Side-chain swaps in a minibinder against CspA

The target was the bacterial cold shock-like protein CspA.

Target sequence: MATGTVKWFNDAKGFGFITPDDGGEDLFAHCSEVQGSGFKTLQENQKVSFEVKQGPKGKQAANIKPLQQARTLPSSR

Starting minibinder sequence: MSEREAKRRLNRIIDKNGDAIIEFFQRFVGRGGSFSLFLMVFIKLAESGGNMSFDEFASHFKRYNVESSIKRRAYESLVLEIRQ

The two are predicted to dock like this:
């Protein structure tokens, strides 16, 4: 299990990238790997835990779970 | 161009014409490429007004062994949208 931060995420296409906290290589993240019920999406700067799997196109993030208050709606008032 | 603006512009491009770019991302990042490297190259391409050659674009990704056809299609999608 590893942790990282969502670097960028495209809501319309349901994919993005996670930068591991340990400074490892960025990982492709698809919304289908996000755990939980309901709307499966990630937000830029969201903290997540994940596993690295080897896919046919290379490494990608799997079993992605939000950490702490990763989905925040900062009070902009 | 800032990274924040580049990310927003990239999002708009991918929303409109993203299939080839997504395929590139899967191969590139799967082979150890970083989003930061891609974003830097994208910023250079956008700041050139889409005038960076394919050969220059592709040269940034040579070590990752991404197929030329995948790089070419992504490049063409990016240039098309940048020039609009």
């Amino acid at each position: 299990m590893a942790t990282g931060t969502v670097k960028w995420f495209n809501d319309a296409k349901g994919f993005g990238f996670i930068t591991p906290d340990d400074g490892g290589e960025d990982l492709f993240a698809h919304c289908s790997e996000v755990q939980g019920s309901g709307f499966k999406t990630l937000q830029e700067n969201q903290k997540v835990s994940f596993e690295v799997k080897q896919g046919p196109k290379g490494k990608q993030a799997a079993n992605i779970k939000p950490l702490q208050q990763a989905r925040t709606l900062p009070s902009s008032r | 161009m800032s990274e924040r603006e580049a990310k927003r512009r990239l999002n708009r491009i991918i929303d409109k014409n993203g299939d080839a770019i997504i395929e590139f991302f899967q191969r590139f990042v799967g082979r150890g490429g970083s989003f930061s490297l891609f974003l830097m190259v994208f910023i250079k391409l956008a700041e050139s007004g889409g005038n960076m050659s394919f050969d220059e674009f592709a040269s940034h990704f040579k070590r990752y062994n991404v197929e030329s056809s995948i790089k070419r299609r992504a490049y063409e999608s990016l240039v098309l949208e940048i020039r609009q």

All structures and outcomes described here were predicted by computation, and none was measured in an experiment.

Trial 1. The swap V29N, in the binder's second helix, scored level with the starting design, which remained the baseline. Valine had rested against target F17, D26, L27 and F28. Asparagine still touched F17 and hydrogen-bonded to the backbone of D26 and F28. Nearby, binder F35 gained packing on target D26, while binder G30 lost its backbone hydrogen bond to target K59. The new contacts may have roughly paid for those given up.

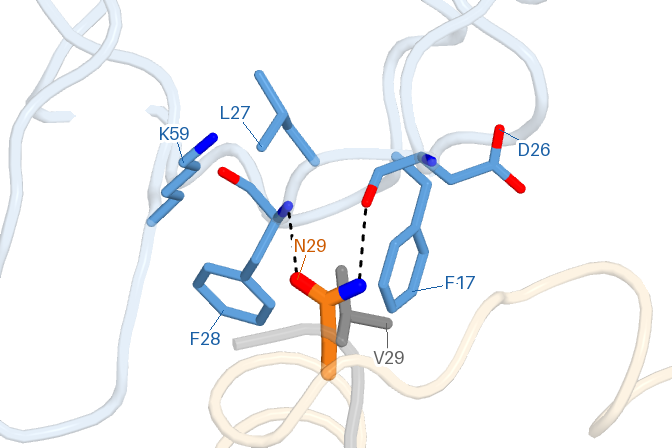
The V29N swap, with the old side chain in gray, the new one in orange, and target F17, D26, L27, F28 and K59 in blue. Only one of the repeated predictions is pictured each time, with dashes for its possible hydrogen bonds; a bond that most other predictions lack is treated as absent in the text.

Trial 2. For L10I, in the first helix, the predicted effect was neutral, and leucine stayed. It had leaned on target W8, whereas isoleucine, which branches closer to the backbone, found no lasting partner. Binder K7 also lost its packing on W8 and its salt bridge to target E44, and binder F35 its hydrogen bond to target D26. Binder R31 engaged target P56 and K57, which perhaps compensated.

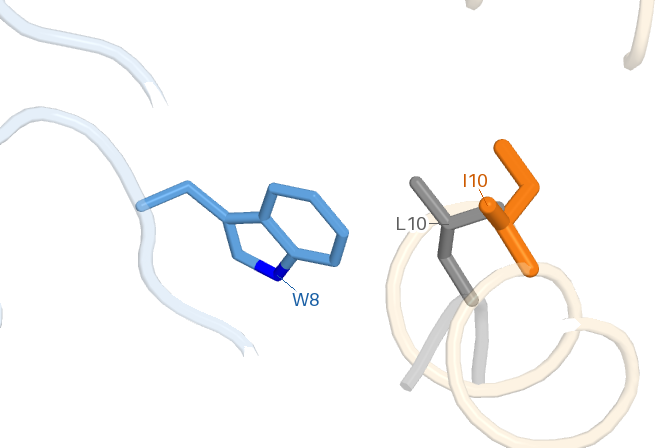
Binder swap L10I beside target W8.

Trial 3. K7H, also in the first helix, brought neither a predicted gain nor a loss and was not kept. The binder's lysine had lain against target W8, formed a salt bridge with target E44 and hydrogen-bonded to the backbone of the target's own K7, close to that residue's positive charge. Histidine kept the W8 contact and hydrogen-bonded to E44. Relief from charge repulsion may have offset the lost bonds.

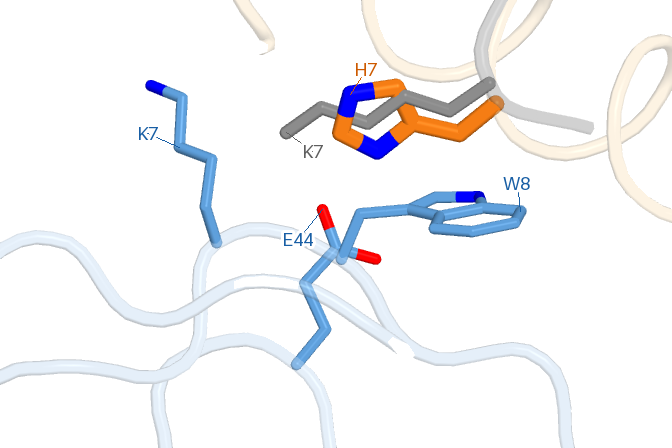
Binder swap K7H with target K7, W8 and E44.

Trial 4. Placing tryptophan in the first helix with I14W was predicted to destabilize the complex, so isoleucine was retained. Both side chains sat against target W8 and F15. With the larger one present, however, binder K7 and L10 lost their packing on W8, and the salt bridge to target E44 disappeared. The bulky ring probably crowded its neighbors away from the target without reaching any new partner itself.

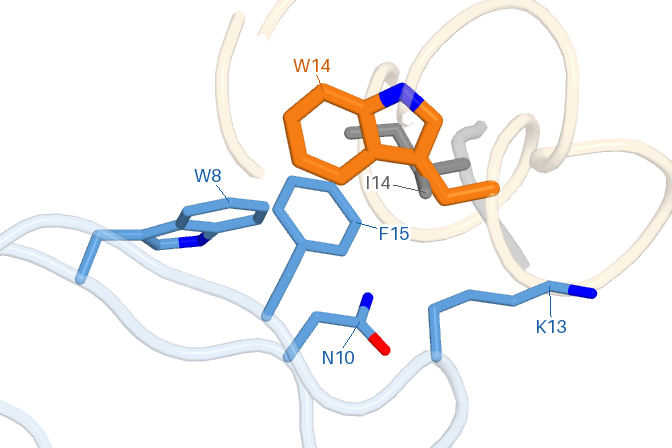
The I14W swap among target W8, N10, K13 and F15.

Trial 5. The K7S variant was expected to bind about as well as the baseline, which stayed unchanged. Serine only grazed target W8 and made none of the lysine's bonds to target K7 and E44. Binder L10 also slipped off W8. The contacts do not readily explain why this cost so little, although removing a positive charge near target K7 may have helped.

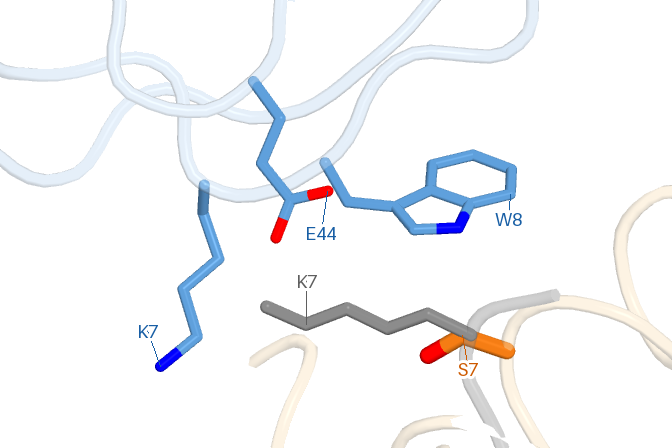
Binder swap K7S next to target K7, W8 and E44.

Trial 6. D15A, in the first helix, left predicted stability essentially unchanged and was set aside. Aspartate had hydrogen-bonded to target N10, while alanine merely brushed target N10, A12 and K13. Elsewhere, binder N11 gained a hydrogen bond to target W8 and binder I14 reached N10, though binder G30 lost its bond to target K59. The aspartate's hydrogen bond appeared replaceable, as is common where water can take over.

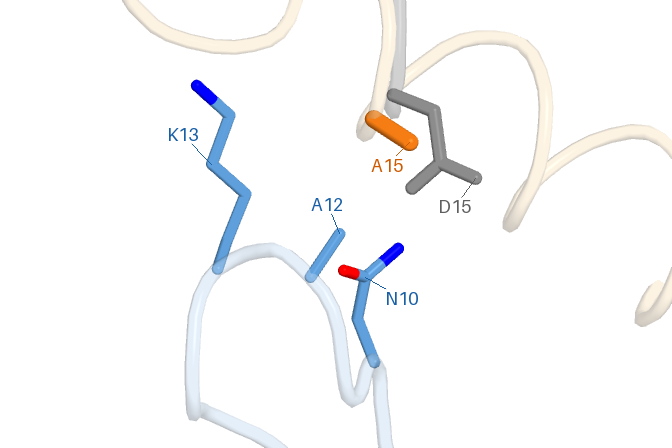
The D15A swap near target N10, A12 and K13.

Trial 7. Exchanging one positive residue for another in the second helix, R31K, scored about the same as the baseline. Arginine had made only glancing contact with target K57, and lysine made no consistent contact at all. The backbone bond between binder G30 and target K59 was lost as well, without evident cost. Position 31 seemed to contribute little in this design, and arginine stayed.

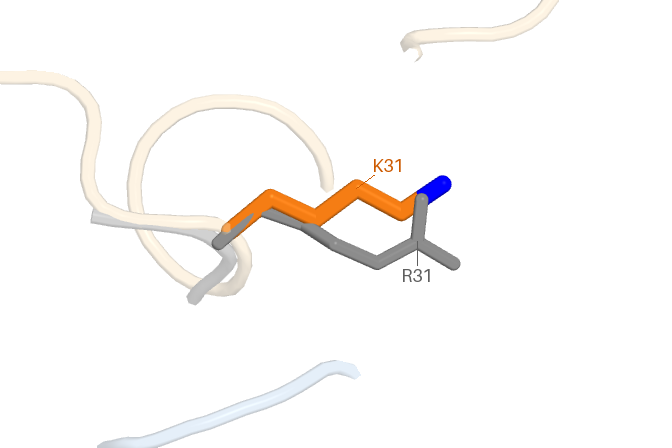
The R31K swap, with no target residue near enough to be drawn.

Trial 8. For I22M, in the second helix, the predicted effect was positive. Isoleucine had touched target K13 and F15. Methionine kept F15 and reached target F28 in place of K13, while binder I14 added packing on target N10. A longer, unbranched chain can bend to follow aromatic rings, against which sulfur also packs well, and this plausibly let one residue span both phenylalanines. The I22M design became the baseline.

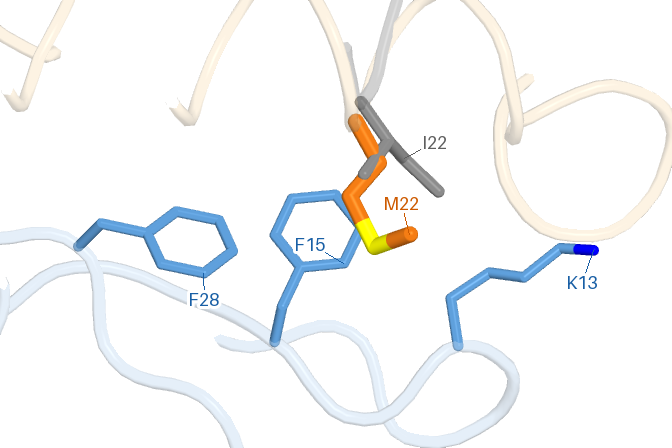
The I22M swap with target K13, F15 and F28.

Trial 9. D15N scored on a par with the new baseline and was not carried forward. In this design the first-helix aspartate had hydrogen-bonded to target N10 and rested on target A12. Asparagine, similar in shape but uncharged, preserved the hydrogen bond without the A12 contact. Together with the alanine result, this suggested that binder position 15 did not need a negative charge.

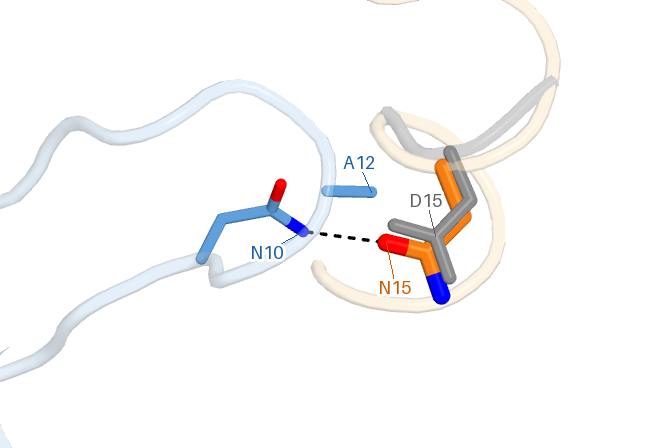
The D15N swap beside target N10 and A12.

Trial 10. Adding a side chain in the second helix with G30L produced a large predicted loss. Glycine had made a backbone-to-backbone hydrogen bond with target K59, and leucine instead lay against target K57 and G58. Binder M22 lost target F28, and binder Q26 and R27 stopped packing on K57. New contacts from binder N11 and M25's predecessor F25 to target W8 did not make up for this. The branched hydrophobic group probably wedged the helix away from the target loop, and glycine was retained.

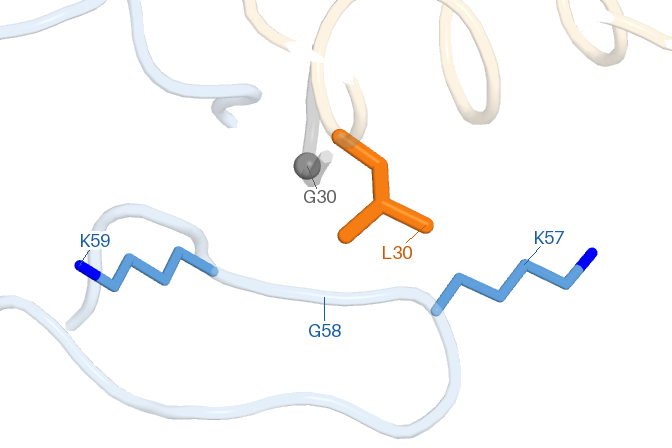
The G30L swap alongside target K57, G58 and K59.

Trial 11. The I14F variant was expected to be a weaker binder and was dropped. Isoleucine had fitted among target W8, N10, K13 and F15. Phenylalanine kept all of these but K13, and binder L10 again came away from W8. Both aromatic replacements had now disturbed the same neighbor in the first helix, suggesting that this site had room for a compact aliphatic group but not for a ring.

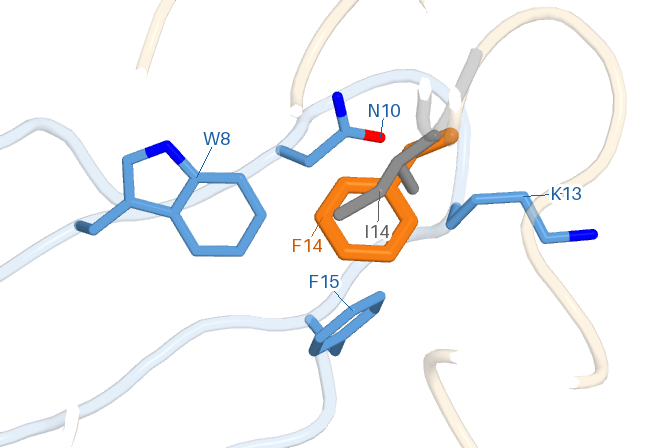
The I14F swap among target W8, N10, K13 and F15.

Trial 12. N11Y, in the first helix, scored far below the baseline. Asparagine had both rested on target W8 and hydrogen-bonded to target N10. The tyrosine variant could not be placed reliably on the target, so its contacts were unknown. One reasonable inference is that a large ring could not fit where the small amide had served both partners. Asparagine stayed.

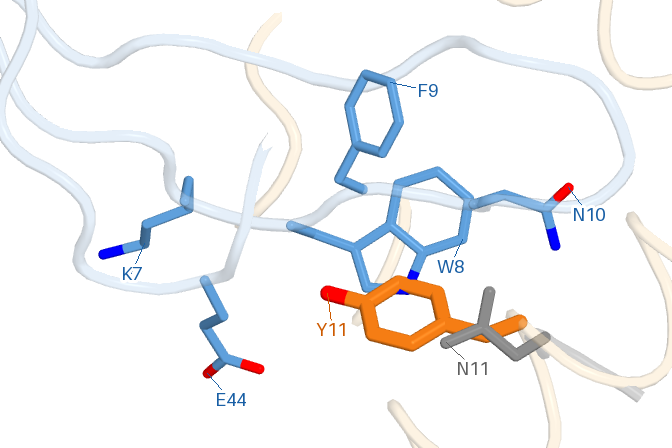
The N11Y variant laid onto the earlier design's pose, with target K7, W8, F9, N10 and E44.

Trial 13. In the third helix, S36T had no appreciable predicted effect. Serine had only skimmed target K7 and D26, whereas threonine formed a hydrogen bond to target K7. A new hydrogen bond at the rim of an interface often just replaces one with water, which may be why this one earned nothing. The baseline kept its serine.

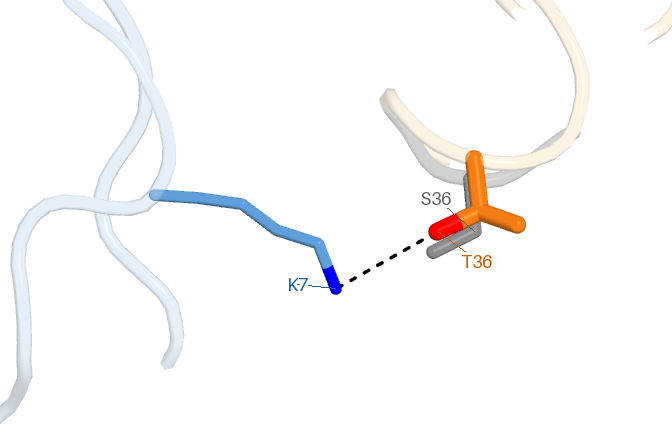
The S36T swap beside target K7.

Trial 14. F25M, in the second helix, was predicted to stabilize the complex greatly. The binder's phenylalanine had met target F15, F17 and F28, while methionine touched only F15 and F17. Binder Q26 also lost its hydrogen bond to target K57, and binder V29 its contact with F28, so the contacts alone do not explain the gain. Possibly a flexible chain settled onto the aromatic surface with less strain than a rigid ring. F25M joined I22M in the baseline.

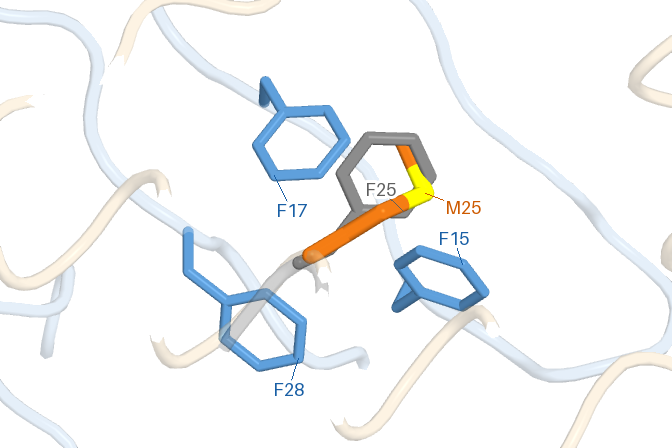
The F25M swap against target F15, F17 and F28.

Trial 15. With G30N, predicted binding was about equal to that of the baseline, and glycine stayed. The backbone bond to target K59 gave way to a hydrogen bond with the backbone of target K57 and packing on target G58. Binder R27 lost contact with the like-charged K57, while binder K7 and M25 added packing on target E44 and W8, respectively. Unlike leucine on the earlier baseline, asparagine offered the loop a substitute hydrogen bond, which may explain why it was tolerated.

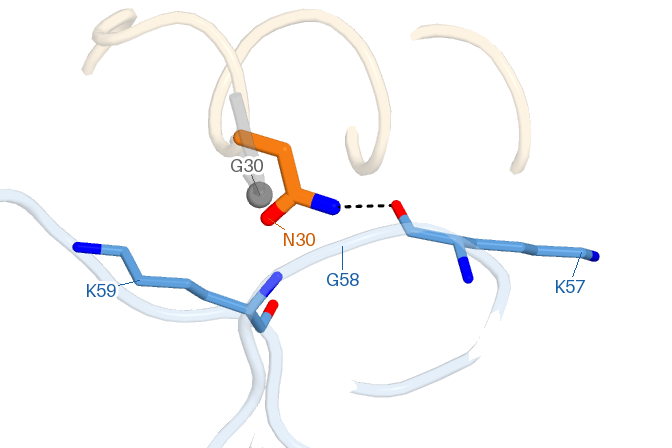
The G30N swap alongside target K57, G58 and K59.

Trial 16. The predicted effect of M22L was strongly negative. Methionine had spanned target F15 and F28, but leucine sat against target K13 and F15, just as the original isoleucine had. Binder I14 also lost its packing on target N10, K13 and F15, although the binder gained contacts with target W8 and E44. Both branched residues missed F28, supporting the idea that methionine's reach mattered at this second-helix position. Methionine was kept.

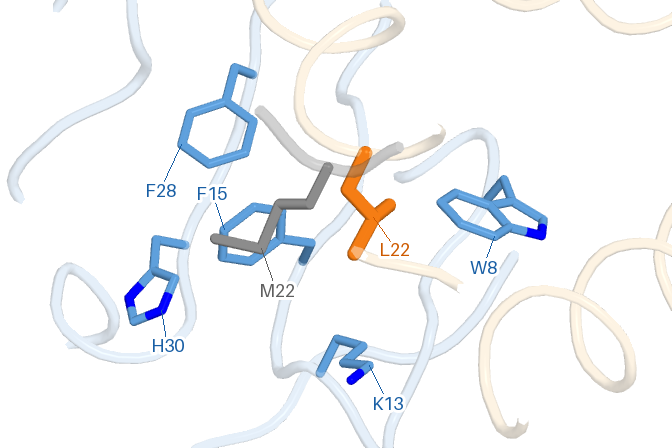
The M22L swap with target W8, K13, F15, F28 and H30.

Trial 17. Back in the first helix, K7F was expected to give a much weaker binder and was not adopted. Phenylalanine still touched target W8, but it put a nonpolar ring against target E44 where lysine had made a salt bridge. Binder N11 also lost a backbone hydrogen bond to target N10. Since serine had earlier done without the salt bridge, the size of the loss may reflect the ring's bulk and its shielding of a charged group from water.

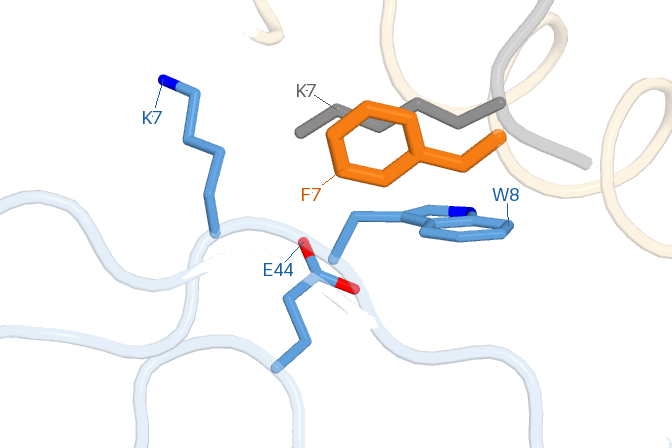
Binder swap K7F with target K7, W8 and E44.

Trial 18. Trimming the same residue with K7A gave a predicted loss, so lysine stayed. Alanine hardly reached target W8 and offered nothing to target E44, and no other contacts changed. Similar losses had been tolerated with serine, but on the starting design. Either a polar side chain suited this spot better than a nonpolar one, or the lysine mattered more once both methionines were present. The trials did not separate these explanations.

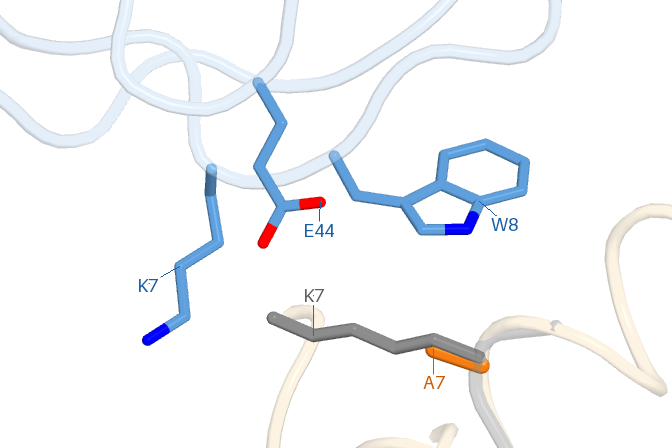
Binder swap K7A near target K7, W8 and E44.

Trial 19. E23D, which shortened an acidic side chain in the second helix, scored above the baseline. Glutamate had lacked a regular partner on the target, whereas aspartate formed a salt bridge with target K57. Binder R31 also gained a hydrogen bond to the backbone of K57. With the charge unchanged, the benefit probably came from geometry, the shorter chain holding its carboxylate where the lysine could meet it. The swap was kept.

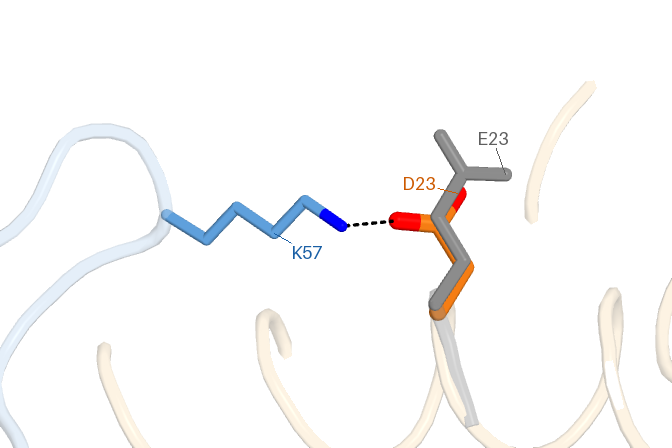
The E23D swap beside target K57.

The best design overall carried I22M, E23D and F25M, and it was expected to be a much stronger binder than the starting design, with a confidently predicted interface.

Final minibinder sequence: MSEREAKRRLNRIIDKNGDAIMDFMQRFVGRGGSFSLFLMVFIKLAESGGNMSFDEFASHFKRYNVESSIKRRAYESLVLEIRQ

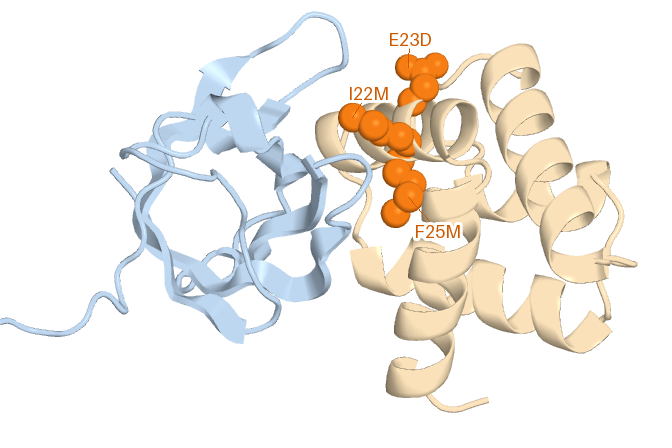
The whole final complex, with the target in pale blue, the binder in pale orange and the side chains that differ from the start as orange spheres.

Taken together, the predictions favored a binder that covered the aromatic strand residues of CspA, namely W8, F15, F17 and F28, with well-fitted hydrophobic side chains. Flexible methionine was preferred to branched residues at binder position 22 and to phenylalanine at 25. Around target W8, the preference was for compact isoleucine at binder position 14 and small, polar asparagine at 11. Binder L10, V29 and F35 completed this surface, although the first two each tolerated a swap and F35 was never varied.

At the edges, the predictions favored polar partners for the target's loops: aspartate at binder position 23 for target K57, and lysine at binder position 7 for target E44, with histidine and serine tolerated there on the starting design. Binder position 30 suited glycine or asparagine, each able to hydrogen-bond to the loop backbone, while positions 15, 31 and 36 were indifferent to the swaps tried. The binder changes to avoid, by these predictions, were aromatic rings at 7, 11 and 14, alanine at 7, and leucine at 22 or 30.